Scientist: An arginine on one of the target's helices pairs with an aspartate of our 63-residue minibinder, beside a stretch of hydrophobic side chains. The target is a phage tail assembly protein from Streptomyces sp. AV19, possibly just one domain of it.

Target sequence: MSVAIVVSCTDLMDEAQREYGAVSLVTRTGAEVRLTNLLMLSPDRMKTARVLLGAVSKGAASELDEVMPQLRDLLLLVADRPEDLAAEMDEWPIGMYVRVINLWQDGTQVPEAPRSDS

Starting binder: SKLLRKLLGPKFAYLIFYYNGDDYIKKAGSRKEAMREFFYDYFDDDEEAEEAFEEMYEKYYNN

Predicted complex (target, then binder):
């Protein structure tokens, strides 16, 4: 029998926060808004995120105007200060949503895939 | 919407599939084929879809 491994949950949380780090945006009014990694969302917020991702997936035949509110809602969901982000996004063109989503998704948003399909 | 999918790229497509691909997985019976089917539905062009699928599958499953 090997020695039991003892780990600190604080240390594990710190490691996860570094690995799945948030993206910080500074709004034009100077507010700092953090966009949380999906892997660090609470379970309830993760359930909502899955619904929004499904809506974006289903919007394949929709015009850009119809998908933009769903991307906006996704960014608001992951934001630690959604009211400040909402004010900032009020007049964003689609190009801003694309740039911010790409920046946010550059982090590790999915766990490392298993080597087998099961 | 198809332009948006192209601008967000294959990494975003995989993110959607990972978190919202259950129906594809149940239908296909394997994750690999489910992912391929999702990518073919997501991208307009079959050659683009296959290239994106191969890139993402290699990245996430063949490390």
């Amino acid at each position: 029998m090997s020695v039991a491994i003892v780990v600190s949950c604080t240390d594990l949380m710190d490691e996860a926060q570094r690995e799945y780090g948030a993206v910080s945006l500074v709004t034009r009014t100077g507010a700092e808004v953090r966009l949380t990694n999906l892997l660090m969302l609470s379970p309830d917020r993760m359930k909502t995120a899955r619904v929004l991702l499904g809506a974006v997936s289903k919007g394949a035949a929709s015009e850009l105007d119809e998908v933009m509110p769903q991307l906006r809602d996704l960014l608001l969901l992951v934001a630690d200060r959604p009211e400040d982000l909402a004010a900032e996004m009020d007049e964003w063109p689609i190009g801003m949503y694309v740039r911010v989503i790409n920046l946010w998704q550059d982090g590790t948003q999915v766990p490392e895939a298993p080597r087998s399909d099961s | 919407s198809k332009l948006l999918r192209k601008l967000l790229g294959p990494k975003f497509a995989y993110l959607i599939f990972y978190y919202n691909g259950d129906d594809y997985i149940k239908k296909a019976g394997s994750r690999k084929e489910a992912m391929r089917e999702f990518f073919y539905d997501y991208f307009d062009d079959d050659e683009e879809a296959e290239e994106a699928f191969e890139e993402m599958y290699e990245k996430y499953y063949n490390n």

Colleague: That is the target's R50, paired with binder D22. The binder meets the target mainly through its opening loop and first helix. All the structures and binding effects we discuss are computed, not measured.

Scientist: Binder F12 lies against target L53, V56, I101 and Q105, I16 against S57, and Y19 against L38, M46, L53 and V110. Should F12H, I16L and Y19H together be avoided?

Colleague: Yes, predicted binding drops, and the variant has no reliable placement. Polar histidines may suit these greasy surfaces poorly, but no single change can be blamed.

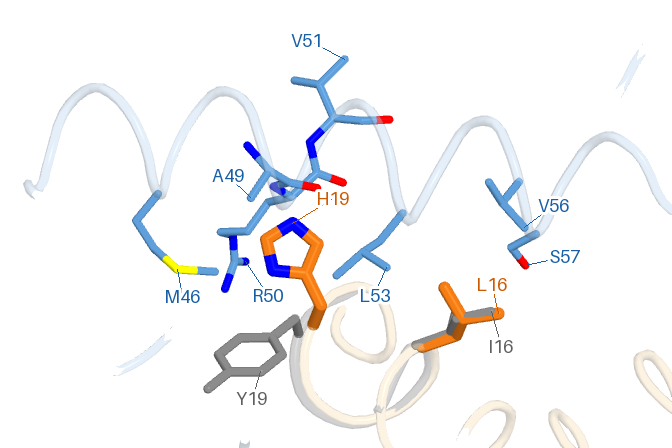
Y19H and I16L laid onto the earlier pose near target M46, R50, L53 and S57, with old side chains gray, new ones orange and target residues blue. Each close-up shows one of several predicted models, with close polar atoms joined by dashes; only those that persist from model to model count as bonds in the text.

Scientist: Back at the start, binder I16 rests on target S57. Tighter or looser binding after I16S?

Colleague: Looser, by prediction, again without a dependable pose. Serine probably lacks the nonpolar bulk to cover this part of the target's helix.

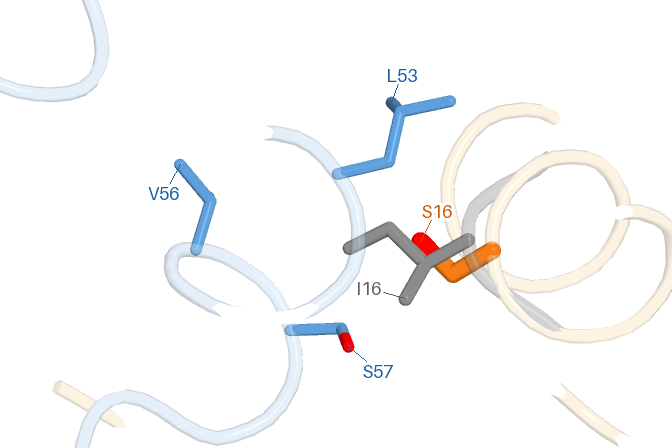
I16S beside target L53, V56 and S57.

Scientist: Binder K11 grazes target Q105 and D106, Y14 touches V110, and N20 hydrogen-bonds to the R50 backbone. How do K11G, Y14H and N20T change affinity?

Colleague: They raise predicted affinity greatly, and this variant becomes the baseline. The G11 backbone and H14 both hydrogen-bond to target Q109, T20 meets L53, and binder F12 now reaches L71 and L74. The helix may be seated more snugly, though the credit belongs to the set.

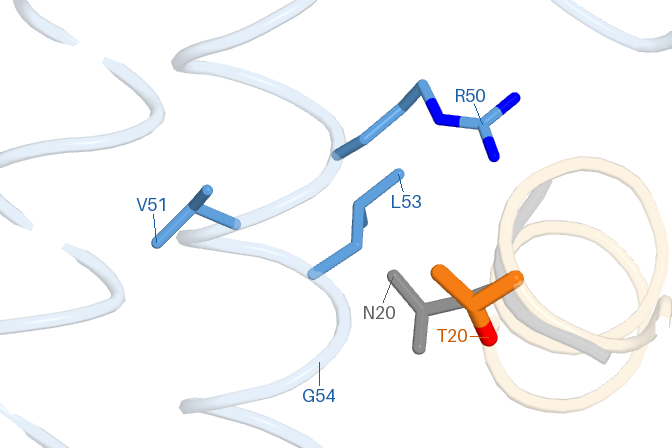
N20T among target R50, V51, L53 and G54.

Scientist: F38, on the binder's second helix, only brushes target S57. Indicate whether F38S raises, lowers or preserves binding.

Colleague: It lowers it in the prediction. Serine makes no lasting target contact, and binder F12 loses target L71. The ring might support the binder's own fold, which target contacts wouldn't reveal.

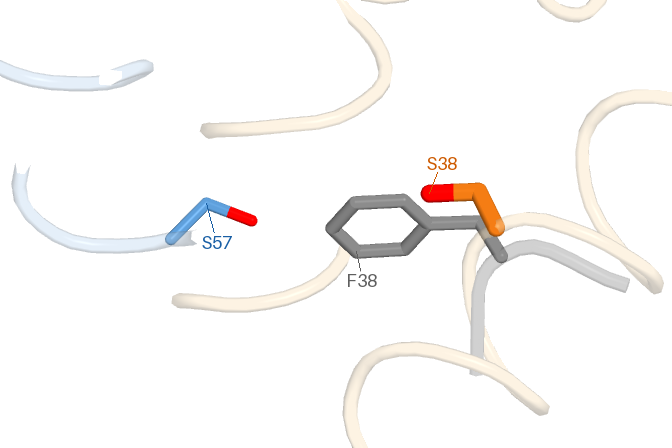
F38S near target S57.

Scientist: Binder R5 hydrogen-bonds to the target's S57 backbone and touches A60 and A61, L7 touches V98, and F38 skims S57. Should R5L, L7A and F38V together be avoided?

Colleague: Yes, computed binding falls sharply. L5 meets target V56, A7 keeps V98, and V38 has no lasting contact. Losing the arginine's hydrogen bond could matter, but so could the other changes.

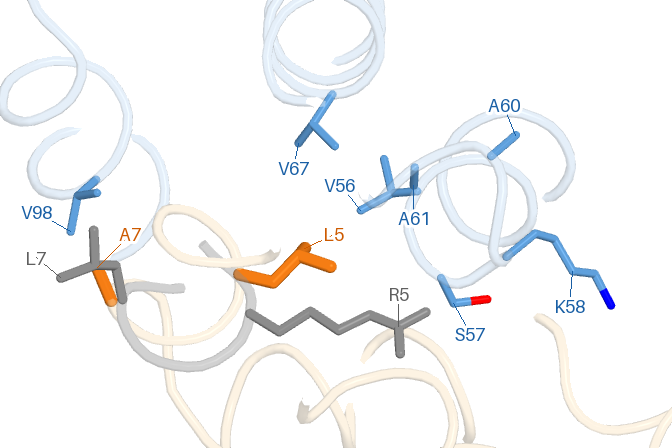
R5L and L7A near target V56, S57, A60 and V98.

Scientist: Binder L8 sits against target V98 and I101, with its backbone hydrogen-bonded to N102. Tighter or looser after L8I?

Colleague: Tighter, as modelled, so I8 joins the baseline. It keeps those contacts and adds target L71, while binder L4 gains L64. Branching nearer the backbone seems to fit this hydrophobic patch better.

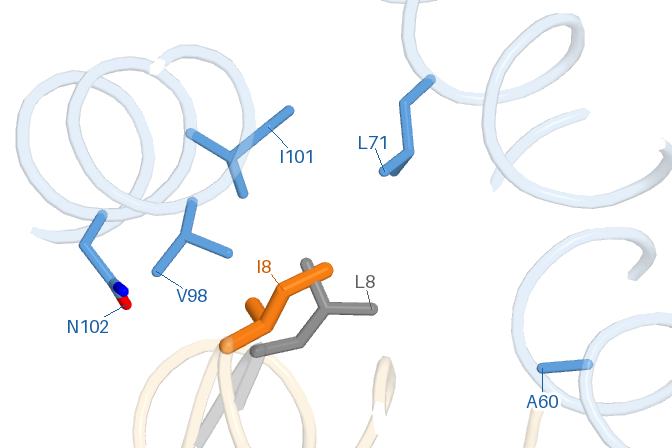
L8I among target L71, V98, I101 and N102.

Scientist: Binder R5 still hydrogen-bonds to the target's S57 backbone. How does R5N change affinity?

Colleague: It probably lowers it, going by the prediction. Asparagine only grazes target A60, and binder I8 loses L71. Although polar, it seems too short to make arginine's hydrogen bond.

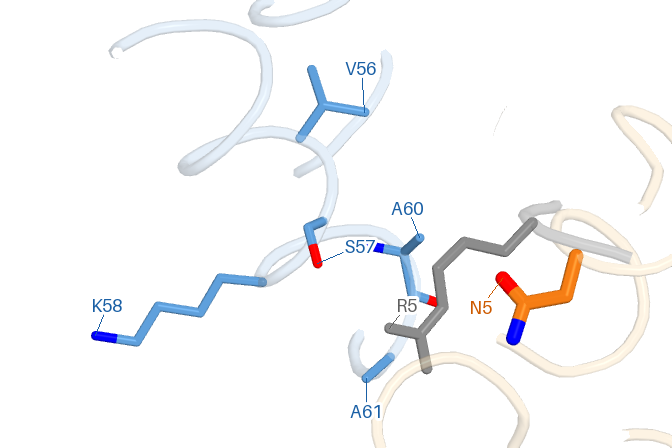
R5N near target V56, S57 and A60.

Scientist: Binder S1 touches target E63. Indicate whether S1I raises, lowers or preserves binding.

Colleague: It is predicted to lower it. Isoleucine leaves E63 and just skims target A61, and binder I8 slips off L71. A bulkier end may unsettle the binder's loop.

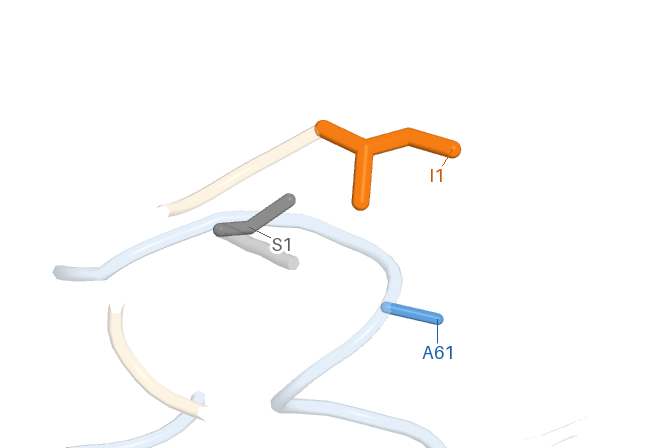
S1I near target A61, with the old binder laid onto the new pose.

Scientist: K59, on the binder's third helix, forms a salt bridge with target E112 and a backbone hydrogen bond with A113. Should K59A be avoided?

Colleague: Yes, expected binding drops steeply. Alanine holds no lasting target contact, and binder S1, L4 and I8 lose contacts too. The charge pair plausibly tethers this end of the target.

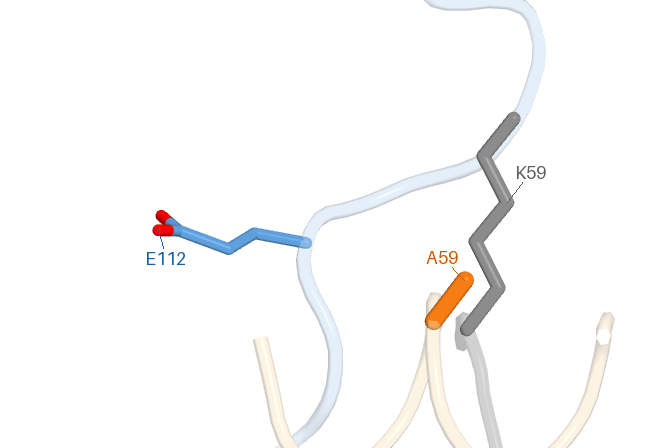
K59A near target E112.

Scientist: Binder H14 hydrogen-bonds to target Q109. Tighter or looser after H14D?

Colleague: Much looser in the prediction, with no trustworthy pose. Aspartate is shorter, and its negative charge may be unwelcome near a target loop that carries E112.

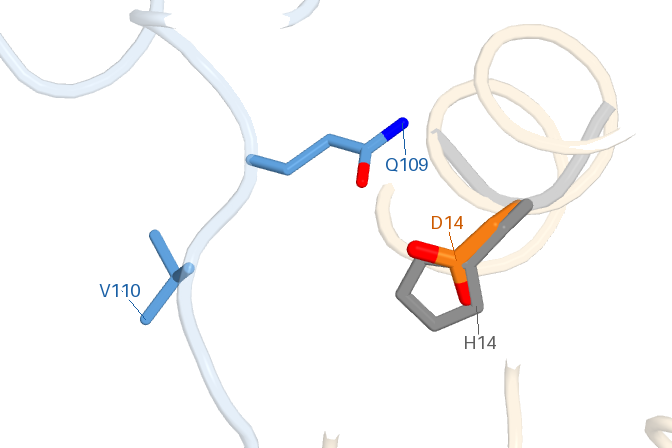
H14D beside target Q109 and V110.

Scientist: How does H14S change affinity, starting from that same histidine bonded to target Q109?

Colleague: It lowers predicted affinity a great deal. Serine still hydrogen-bonds to Q109, but binder L15 loses target Q105, Y18 loses V110 and I8 loses L71. The bond alone appears insufficient, and histidine's size or shape may help position the helix.

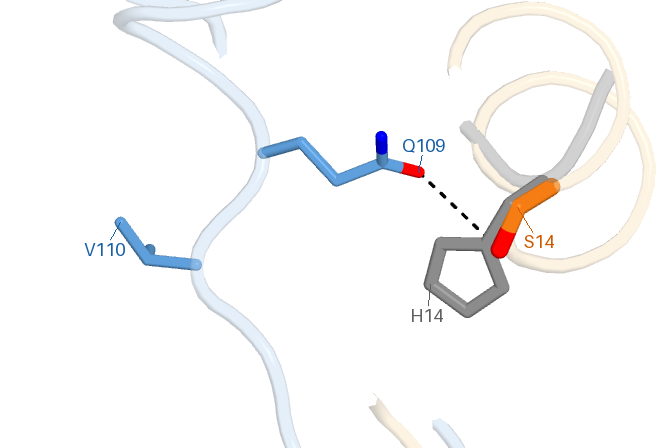
H14S beside target Q109 and V110.

Scientist: Binder Y19 nestles against target L38 and M46. Indicate whether Y19K raises, lowers or preserves binding.

Colleague: It lowers computed binding severely, leaving the placement uncertain. A flexible, charged chain is probably a poor substitute for a ring on this hydrophobic patch, especially near the target's positive R50.

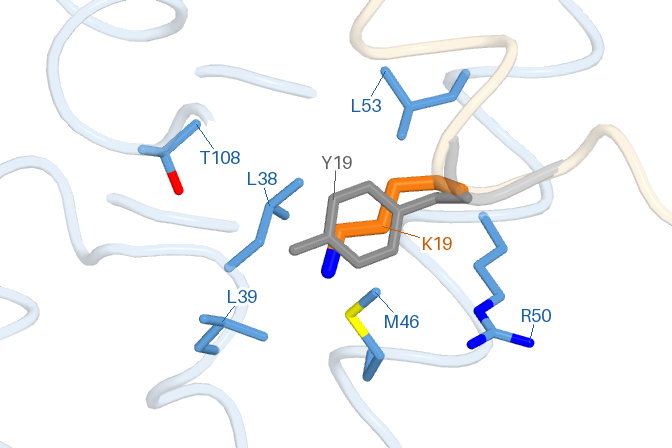
Y19K laid onto the earlier pose near target L38, M46, R50 and L53.

Scientist: Binder S1 still touches target E63. Should S1K be avoided?

Colleague: Yes, modelled binding drops. Lysine forms no salt bridge with E63 and merely brushes target A61 and S62. Together with the isoleucine result, that suggests a small residue suits this end.

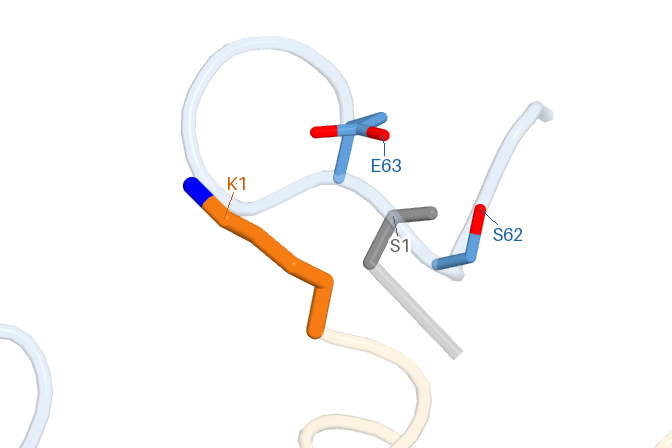
S1K near target S62 and E63, with the old binder laid onto the new pose.

Scientist: Return to binder Y19, against target L38 and M46. Tighter or looser after Y19F?

Colleague: Far looser, by prediction. Phenylalanine keeps both and adds target L39, L53 and a backbone hydrogen bond to R50, while binder I8 loses L71 and F12 loses Q105. Tyrosine's hydroxyl seems to matter, but the contacts don't show why.

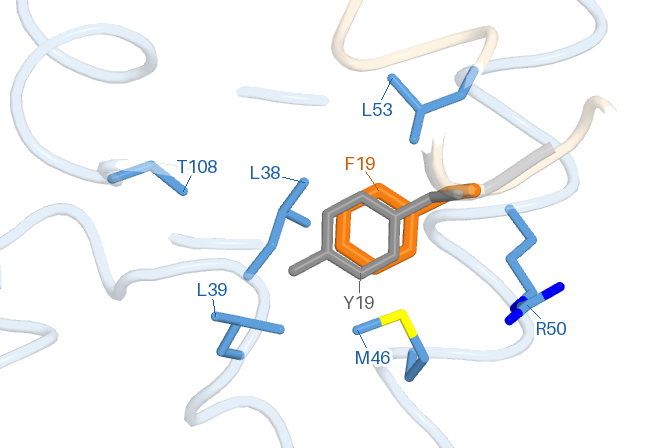
Y19F among target L38, L39, M46, R50 and L53.

Scientist: Binder L7 makes only glancing contact with target V98 and N102. How does L7D change affinity?

Colleague: It raises predicted affinity, and D7 enters the baseline. Aspartate itself hardly meets V98, but binder L3 now lies against target L64 and I94, with a backbone hydrogen bond to L64. Binder L4 gives up L64 and V67, and S1 leaves E63. A charged residue facing water may favor this rearranged loop.

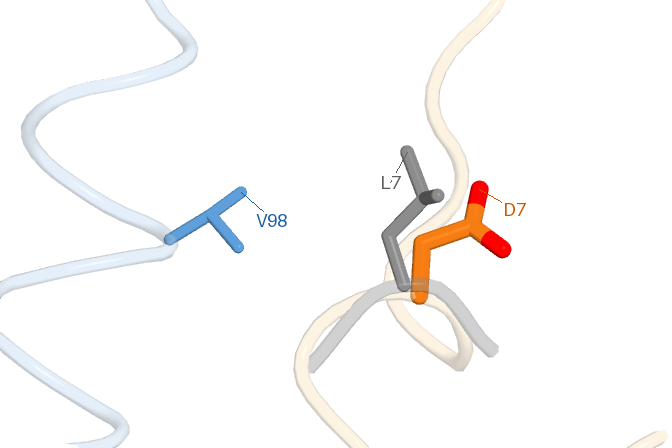
L7D near target V98.

Scientist: Binder D22, K26 and F43 have no lasting target contacts in this baseline. Indicate whether D22E, K26E and F43Y together raise, lower or preserve binding.

Colleague: They roughly preserve it in the prediction, so the baseline stays. E22 forms a salt bridge with target R50, while E26 and Y43 remain out of contact. An exposed charge pair may gain little because water competes for both partners.

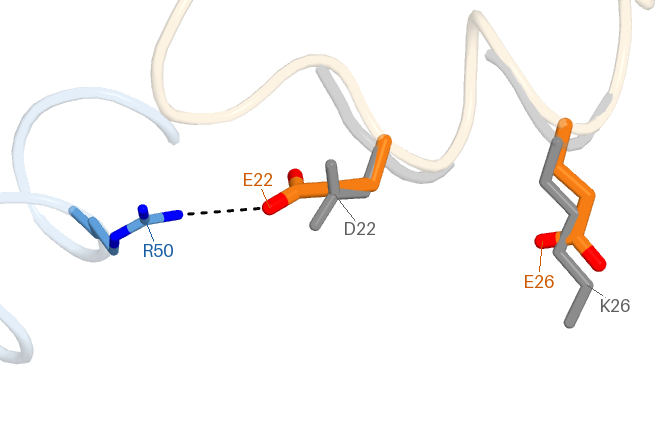
D22E and K26E, shown with target R50.

Scientist: Binder R5 now lies along target V56, S57 and S62, hydrogen-bonding to their backbones. Should R5G be avoided?

Colleague: Yes, predicted binding drops. Glycine keeps no lasting contact, binder L3 loses its hydrogen bond to target L64, and I8 loses L71. Arginine's reach probably helps pin the loop in place.

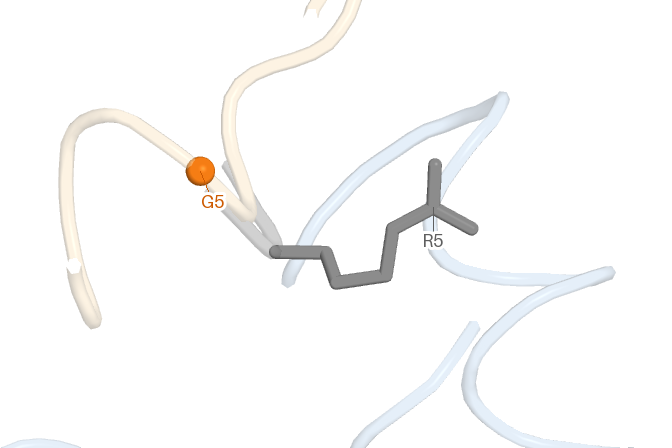
R5G with the old binder laid onto the new pose and no target residue close enough to draw.

Scientist: Binder D22 has no stable partner on the target. Tighter or looser after D22E alone?

Colleague: Neither, really, as computed, and the baseline keeps D22. This time glutamate makes no lasting contact, so the bridge to target R50 looks unreliable as well as unrewarding.

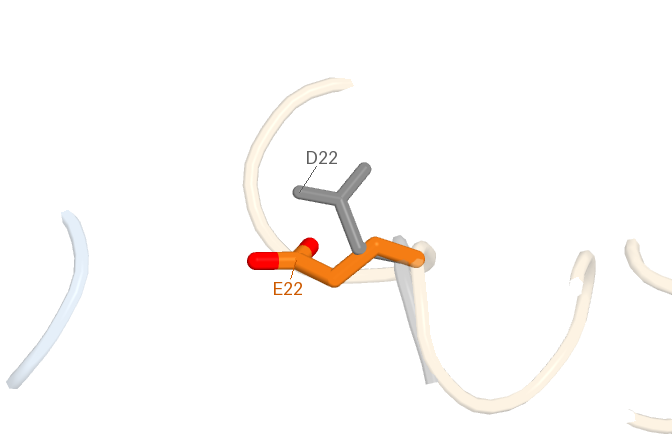
D22E, with no target residue close enough to draw.

Scientist: Which design comes out best overall?

Colleague: The one carrying L7D, L8I, K11G, Y14H and N20T. It is predicted to bind far better than the start, with a confidently modelled interface.

Final binder: SKLLRKDIGPGFAHLIFYYTGDDYIKKAGSRKEAMREFFYDYFDDDEEAEEAFEEMYEKYYNN

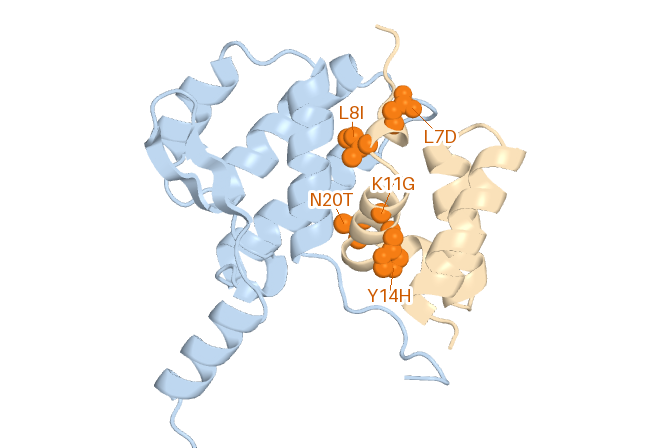
The final complex, with the target pale blue, the binder pale orange and side chains that differ from the start as orange spheres.

Scientist: So what does this target want from a binder?

Colleague: The predictions favor a hydrophobic core of contact, with isoleucine at binder position 8 and phenylalanine at 12 against the target surface around L71 and I101. Binder L15 and I16 extend it toward target L38 and L53, and tyrosine at 19 covers L38 and M46.

Around that core, they favor binder R5 reaching the target backbone at V56 and S57, H14 meeting Q109, and K59 pairing with E112. Binder G11 and T20 belong to the favored design, though neither is tested alone. Aspartate is preferred to leucine at 7, seemingly letting binder L3 settle on target L64.

They disfavor bulkier residues at binder position 1, shorter ones at 5, 14 or 59, serine at 16 or 38, and lysine or even phenylalanine at 19. Lengthening D22 toward target R50 brings no predicted gain. Added contacts don't guarantee better predicted binding either, so judge each change by how the whole interface responds.